The target is a bacterial DNA/RNA non-specific endonuclease.

Target sequence: MPYDPEFIAGHVISLPTPNERVMALAFEGDYIHHSRHSLLFNEERGFAFVSAHNIDGTTLPSAQYTRRNFKNDPIIQPKSLQVDRNRGYRESEDHGFGPNPWDQGHLARRKSLSWGDEAEARIAERESDLWSNIAPQHENLHDDAWGKIEDWMLERVENDGPRACVFTGPVFTEDDPEHKNGPEEDPIRIPAGFWKVISIELTGTMRSAGFLVWQRDYDSEEPLPFAPVLEQVRLTTIEVLTGLTFPALRRFDPLLFHRQTPQRARSISRSREIVRRHMVMPLSSSSVTIPGLDEDLLIEATSPGTAAITSKRDIVL

Starting minibinder sequence: DLEETKKKIAKYFVKKVKEEFGNKDFDEGIFLRIIFLDKEKKEIDYKLLLLKIHVKTGETKYTNLN

Co-folded model of the target and the binder:
């Protein structure tokens, strides 16, 4: 089964809805479906806009992991639409590829897909290595809160309903820097960051939490990220940044229901200091009416989010 | 015309931020998508921006994101 919007009993967690601009860039104008994940593929950039999957935490892990085996997604034709090993990731001086700080970042993680029946988990694990599910993540994103956020969320609900629906994707901007990985390879453009929305049931109620990591410092003239910062953000922040809408999920966003001051920050990352806070006013949508603006303009706005996430105790549910 | 739109947006959010935080000395950020519509209210273009506000002084800075 691909992404299942009814995976959490009594709820419908629909795939994100693209706006007209995102839809126009999507491969065949629709989601691609694999055995446990679905994705909307950006033909312009060669990476998914979003990858969506389900987690059954009660049956994790169902099998030992195999060696990674990255392959082209056979649904995406021509194959050149996706970024493969040579174009994005290969490091081999003997073959003309220099040092490369960009890791193969899985959008749907194999650990999160390896649940339930062993044979089904193996298929899902192999499909997680399709290039359509990969985007370049700076090597400094490794092994920190970003890699652990799904595990931490599931630990919070292990007794009540350890099922989750997860959306993950890159943040694309027009100013994204080029990376040319080899002399014969077309350049790729490096996403500015990554986002994740995790929907879970806690004590009989749904929670939909949004997370954002930047791998680009917008205040620096240097293009390379050095110490990325993980934030919990409102879902509307992700909607504004991506052009995706999460149907009927805003009412489950714990940040929508909290008004907090900046001094609630538990810790500050070693990279950029961002004093975070919840949006001044709760938004039922991202749209904002501003007096005096032309009627042919529509303004969508949201705030970045809370303080940096450095442990599971920093997550607001 | 875009610059005037950006000024009106910044003025609006400076007011909102000061109402919430008063004279606290930090920067707040607002992610913005300015969508341009045709006569039929269909999107024809957009601008993606980060508006940074220094809460204490009300100073603002825009960063283009597209």
């Amino acid at each position: 089964m691909p992404y299942d919007p009814e995976f959490i009993a009594g709820h419908v967690i629909s795939l994100p809805t693209p706006n007209e601009r995102v839809m126009a860039l999507a491969f065949e104008g629709d989601y691609i479906h694999h055995s446990r994940h679905s994705l909307l593929f950006n033909e312009e950039r060669g990476f998914a806009f979003v990858s969506a999957h389900n987690i059954d935490g009660t049956t994790l892990p169902s099998a030992q992991y195999t060696r990674r085996n990255f392959k082209n997604d056979p649904i995406i034709q021509p194959k050149s639409l996706q970024v493969d090993r040579n174009r994005g990731y290969r490091e081999s001086e003997d073959h003309g590829f220099g040092p490369n700080p960009w890791d193969q970042g899985h959008l749907a993680r194999r650990k999160s897909l390896s649940w339930g029946d062993e044979a089904e988990a193996r298929i899902a694990e192999r499909e997680s290595d399709l290039w359509s599910n990969i985007a370049p993540q700076h090597e400094n994103l490794h092994d920190d809160a970003w890699g652990k956020i799904e595990d931490w969320m599931l630990e919070r609900v292990e007794n009540d309903g350890p099922r989750a629906c997860v959306f993950t994707g890159p943040v694309f901007t027009e100013d994204d820097p080029e990376h040319k990985n080899g002399p014969e390879e077309d350049p790729i453009r490096i996403p500015a960051g990554f986002w994740k929305v995790i929907s879970i049931e806690l004590t009989g109620t749904m929670r939909s939490a949004g997370f954002l990591v930047w791998q680009r410092d917008y205040d620096s003239e240097e293009p390379l990220p050095f110490a990325p910062v993980l934030e919990q953000v409102r879902l509307t922040t992700i909607e504004v940044l991506t052009g995706l809408t999460f149907p009927a999920l805003r009412r489950f966003d714990p940040l929508l229901f909290h008004r907090q001051t900046p001094q609630r920050a538990r810790s500050i990352s070693r990279s950029r200091e961002i004093v975070r806070r919840h949006m001044v006013m709760p938004l039922s949508s991202s749209s904002v009416t501003i007096p005096g603006l032309d009627e042919d303009l529509l303004i969508e706005a949201t705030s970045p989010g809370t303080a940096a996430i450095t442990s599971k105790r920093d997550i607001v549910l | 015309d875009l610059e005037e739109t950006k000024k009106k947006i910044a003025k609006y959010f400076v007011k909102k931020v000061k109402e919430e935080f008063g004279n606290k000395d930090f920067d707040e950020g607002i992610f913005l998508r300015i969508i341009f519509l045709d006569k039929e209210k269909k999107e024809i273009d957009y601008k993606l921006l980060l508006l940074k506000i220094h809460v204490k002084t009300g100073e603002t800075k825009y960063t283009n994101l597209n």

All structures and binding changes described here are computational predictions, not experimental observations.

The first trial makes the binder substitution E20->D and gives a predicted loss. E20, in the binder's helix, only grazes target V280, and the variant cannot be placed reliably on the target. So marginal a contact does not explain the loss, and the starting sequence remains the working design.

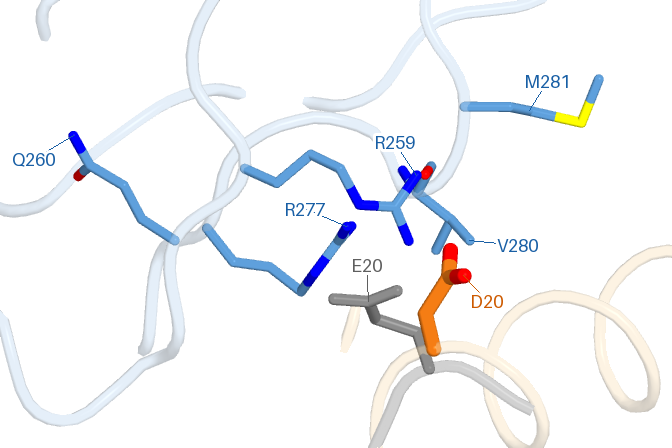
E20->D overlaid on the earlier pose near target V280 and M281, with the old side chain gray, the new one orange and target residues blue. The close-ups each come from a single predicted structure, whose polar contacts are dashed; the description keeps to bonds found in a majority of the models.

Trial 2, Y12->R in the same helix, is predicted to be deleterious. The tyrosine rests against target V288, I290 and P291, whereas the arginine variant has no dependable pose. This nonpolar patch probably suits an aromatic ring better than a flexible, charged side chain.

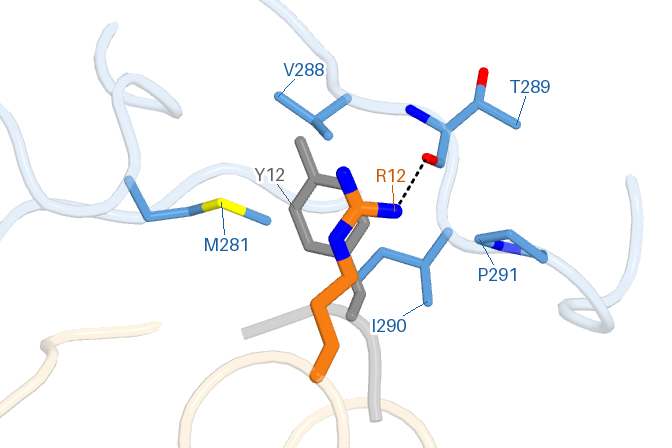
Y12->R beside target V288, I290 and P291.

Trial 3 introduces D27->Y in the binder's first strand and is predicted to be neutral. Neither residue keeps a consistent contact with the target, so the added ring apparently has nothing to engage. The substitution is not retained.

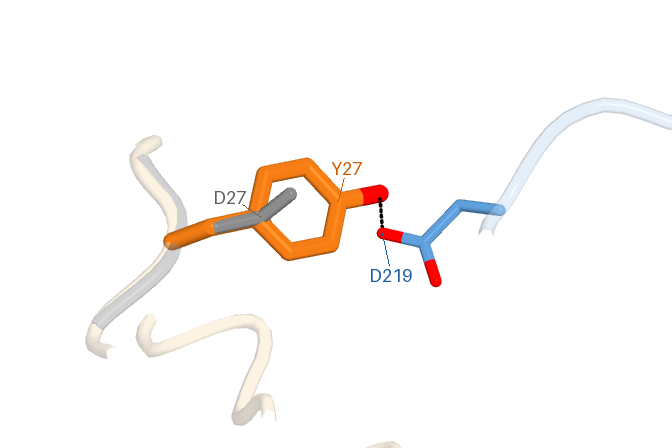
D27->Y near target D219, with the old binder overlaid on the new pose.

With Y46->K in the second strand, trial 4 is less likely to bind, by the model. The tyrosine lies against target R21, and the lysine variant yields no reliable pose. Trading a ring for a positive charge beside an arginine is a plausible cause.

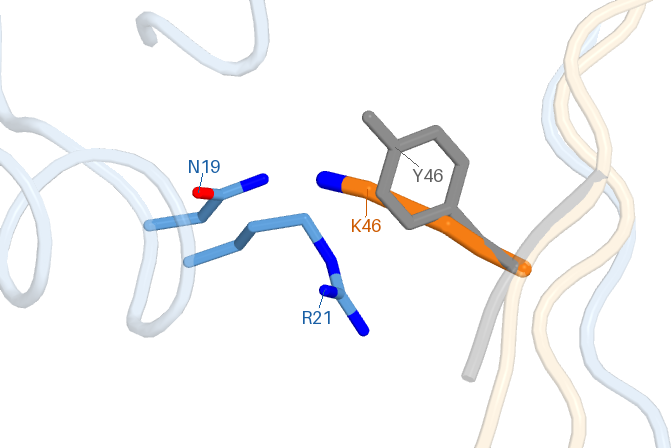
Y46->K overlaid on the earlier pose near target N19 and R21.

Trial 5 combines D1->A and K16->W, and the modelled interaction is essentially unchanged. The binder's N-terminal residue makes no lasting target contact in either form. In the helix, K16 touches target M281, while the tryptophan touches P282 instead, which looks like an even exchange. Neither substitution is kept.

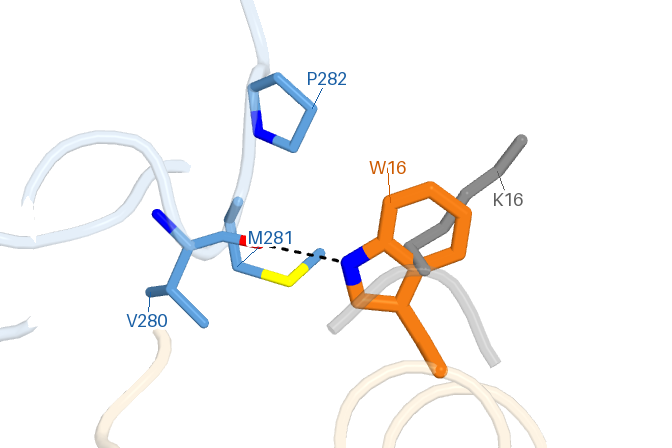
K16->W beside target M281 and P282.

In trial 6, R33->F in the first strand produces a large predicted loss. R33 pairs with target E300 through the backbone and also forms a salt bridge with it. Phenylalanine could in principle keep the backbone pairing but cannot complement the acid. The variant's pose is too uncertain to confirm that explanation.

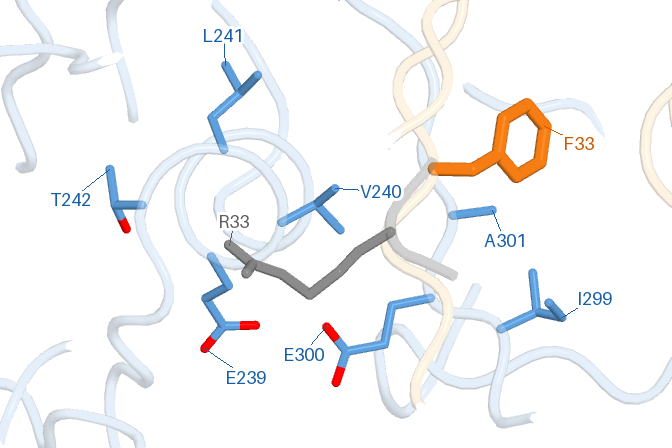
R33->F overlaid on the earlier pose near target V240, L241 and E300.

Trial 7, D45->G in the second strand, brings neither a predicted gain nor a loss. The aspartate forms a salt bridge with target R21, which the glycine scarcely reaches. Unlike the neighboring tyrosine, this charge therefore seems dispensable, although the working design keeps D45.

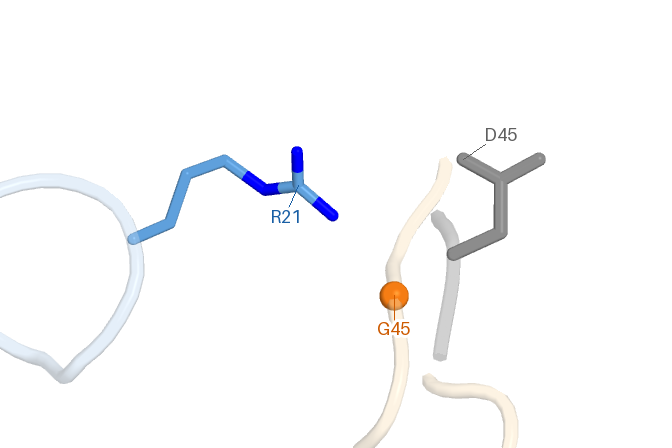
D45->G beside target R21.

Trial 8 pairs I9->L with K52->E, and the modelled interaction gets weaker. In the binder's helix, I9 fits against target I290 and I299, and in the second strand K52 forms a salt bridge with target D219. The variant has no trustworthy pose. Glutamate could repel D219 and leucine could fit its hydrophobic site less well, but their effects cannot be separated.

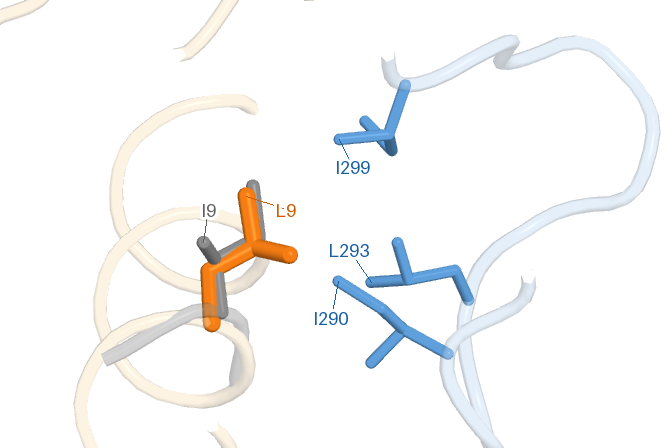
I9->L overlaid on the earlier pose near target I290, L293 and I299.

Trial 9 makes N66->S at the binder's C-terminus and is predicted to be beneficial. The asparagine only brushes target E174, whereas the serine sits against it. Binder L65 also gains a backbone hydrogen bond to target T173, and binder R33 gains a hydrogen bond to the backbone of target L241. The smaller side chain may let the tail settle closer to this target loop. The variant becomes the working design.

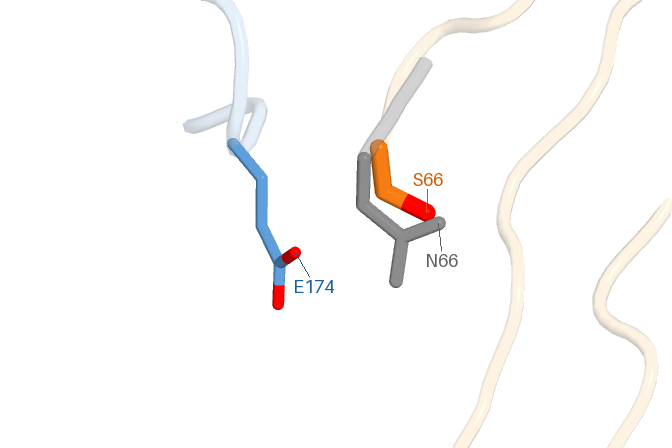
N66->S beside target E174.

For trial 10, Y46->D makes the binder much less likely to bind, by the model. The tyrosine that rests on target R21 is removed, and no reliable pose emerges, even though aspartate might be expected to attract arginine. Since both charges fare poorly here, the ring's broad surface is probably what matters.

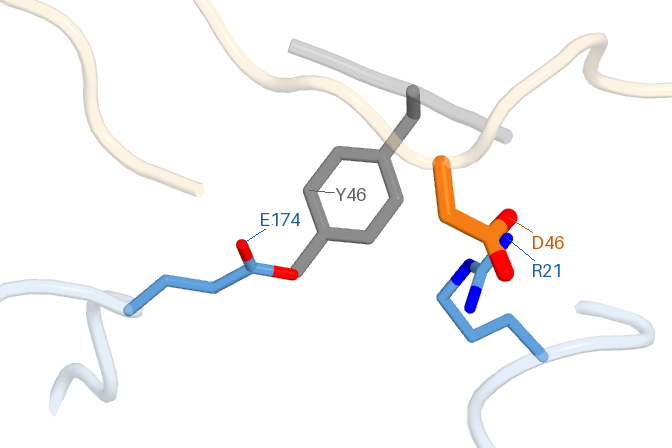
Y46->D overlaid on the earlier pose near target R21 and E174.

Trial 11 combines F31->Y and F36->Q in the first strand, for a predicted gain. Y31 keeps the phenylalanine's contacts with target W214, T237, L241, T302 and P304, including the backbone pairing with T302, and adds a hydrogen bond to W214. Q36 gives up nonpolar contact with target L297 for hydrogen bonds to the backbone and side chain of target D296. Binder L37 also picks up contact with target L298. Each substitution supplies a polar group where the target offers a partner, but neither can be credited alone. Both enter the working design.

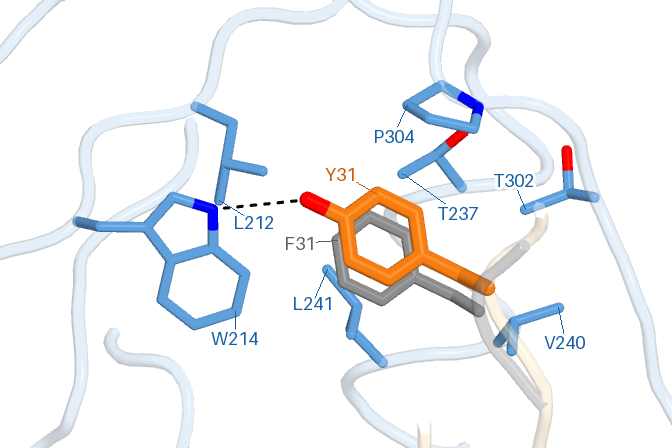
F31->Y among target W214, T237, L241, T302 and P304.

With G29->K in trial 12, the modelled interaction gets stronger. The glycine, early in the first strand, only skims target T302, S303 and P304. The lysine makes a backbone hydrogen bond to S303 and lies against P304, while binder K16 loses contact with target M281. No salt bridge appears, so the benefit may come from a steadier strand and added surface more than from charge. K29 is carried forward.

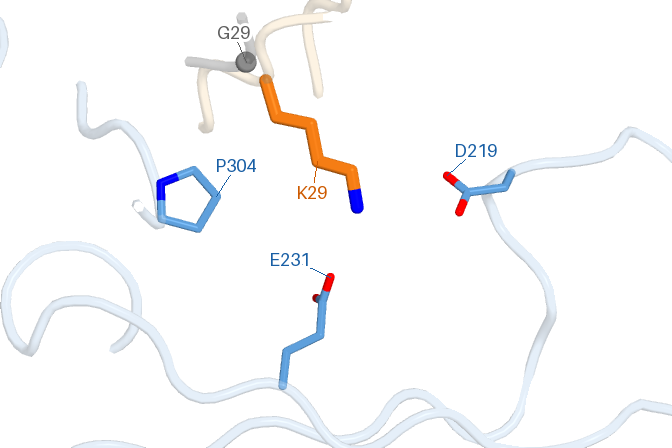
G29->K near target D219, E231 and P304.

Trial 13 repeats Y46->K on the updated working design and is predicted to be strongly deleterious. The lysine still touches target R21, as the tyrosine does, but brings like charges together. Binder S66 gains contact with target T173, while binder Q36 and K41 lose hydrogen bonds to the backbones of target D296 and E295, respectively. Repulsion probably compounds the loss of the ring.

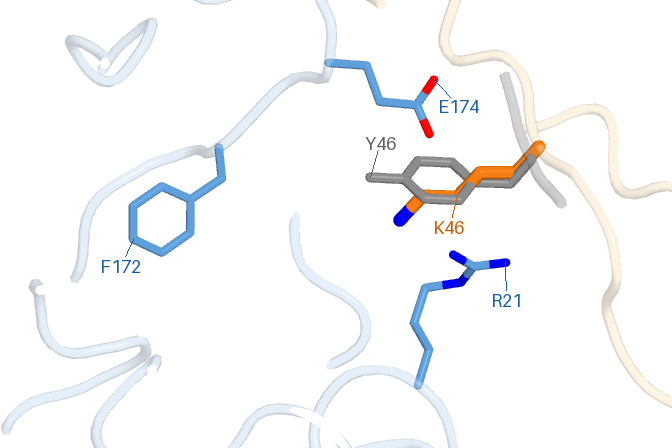
Y46->K near target R21, F172 and E174.

Trial 14 introduces R33->W and L37->Y in the first strand, and the modelled interaction gets much weaker. W33 retains backbone pairing and side-chain contact with target E300 but lacks the hydrogen bond that R33 now makes to the backbone of target V240. L37 pairs with the backbone of target D296 and nestles against D296 and L298, whereas Y37 hardly reaches D296. Binder Q36 trades its hydrogen bonds to D296 for contact with target L297, and binder K41 loses its bond to target E295, although binder Y46 gains one to target R21. This end of the strand pairing appears to loosen, and either bulky residue could be responsible.

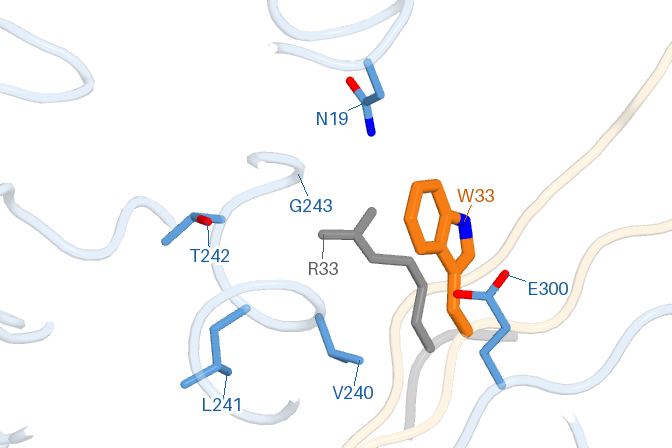
R33->W near target V240, L241 and E300.

In trial 15, Y12->L leaves the binder less likely to bind, by the model. The tyrosine covers target I290 and P291, but leucine reaches only I290, and a new contact between binder I9 and target I299 does not compensate. Together with the arginine variant, this suggests that the site favors a broad ring, with hydrophobicity alone being insufficient.

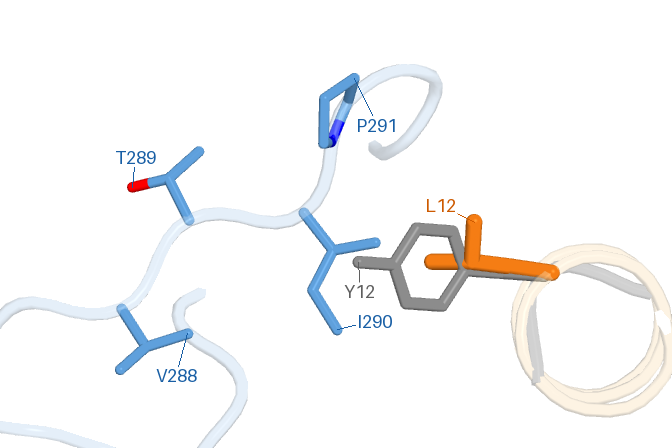
Y12->L beside target I290 and P291.

Trial 16 couples E20->Y in the helix with L48->I in the second strand and gives a predicted loss. E20 has no stable target contact, while the tyrosine hydrogen-bonds to the backbone of target V280 and lies along V280, M281 and P282. Binder V17 also reaches target M281. However, I48 touches only target L241, where leucine touches V240 as well. Binder S66 exchanges its packing against target E174 for backbone pairing with it, and the hydrogen bonds from binder K41 to target E295 and from binder L65 to target T173 disappear. The new contacts apparently fail to offset those lost, though neither substitution can be singled out.

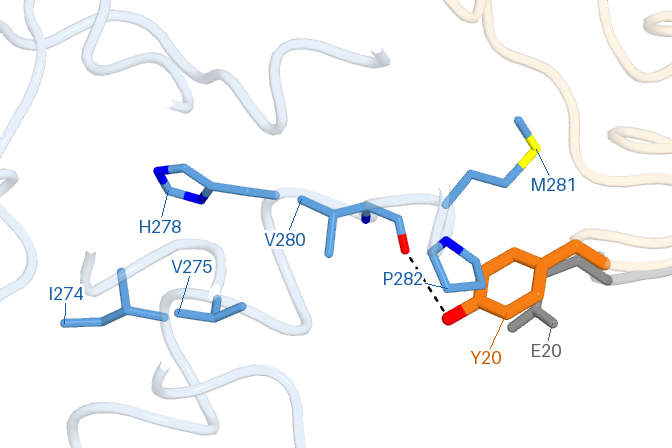
E20->Y beside target V280, M281 and P282.

Trial 17, R33->N with L37->K, is predicted to be deleterious. Both positions keep their backbone pairing, with target E300 and D296 respectively. The shorter N33 loses side-chain contact with E300 and the hydrogen bond to target V240, and K37 rests against target L298 but no longer against D296. Binder Q36 again swaps its bonds to D296 for contact with target L297, and binder K41 loses its bond to target E295. The cause cannot be assigned to one position, but the strand seems to need suitable side chains as well as backbone pairing.

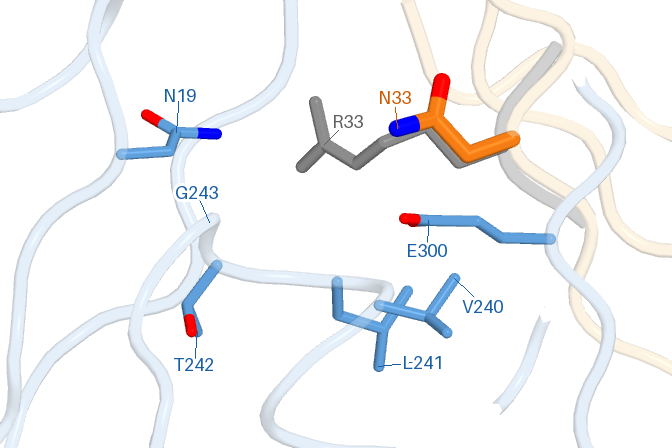
R33->N near target V240, L241 and E300.

The best design overall is that of trial 12, which carries G29->K, F31->Y, F36->Q and N66->S. It shows a large predicted gain over the start, and its interface is modelled with confidence.

Final sequence: DLEETKKKIAKYFVKKVKEEFGNKDFDEKIYLRIIQLDKEKKEIDYKLLLLKIHVKTGETKYTNLS

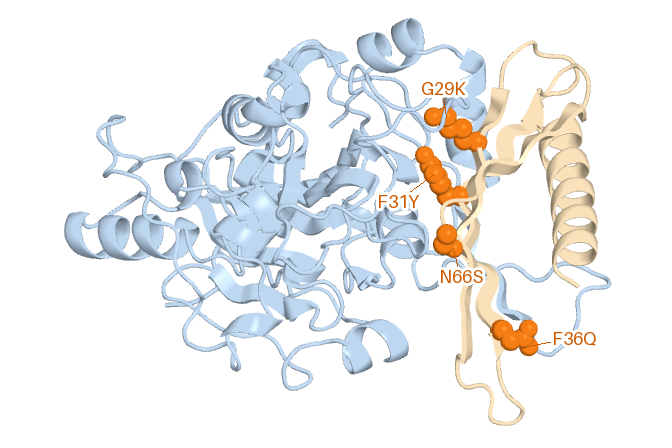
The final complex, with the target pale blue, the binder pale orange and side chains that differ from the start as orange spheres.

The predictions favor a binder whose strand pairs with target residues D296 to S303, through the backbones of binder K29, Y31, R33, I35 and L37. Along that strand they favor an aromatic residue at 31 against target W214 and L241, and a long, positive hydrogen-bond donor at 33 near target E300 and V240. Tyrosine at 31 and glutamine at 36, tested only together, add hydrogen bonds to target W214 and D296. Binder tyrosines are preferred at 12, over target I290 and P291, and at 46, against target R21. A small serine at 66 suits target E174.

With less certainty, since they change only in pairs, the predictions favor keeping hydrophobic I9, L37 and L48 in the binder, along with K52 opposite target D219. They disfavor either charge at binder position 46, arginine or leucine at 12, aromatic residues at 33 and aspartate at 20. Extra contacts are not expected to help when they come at the expense of the existing interface.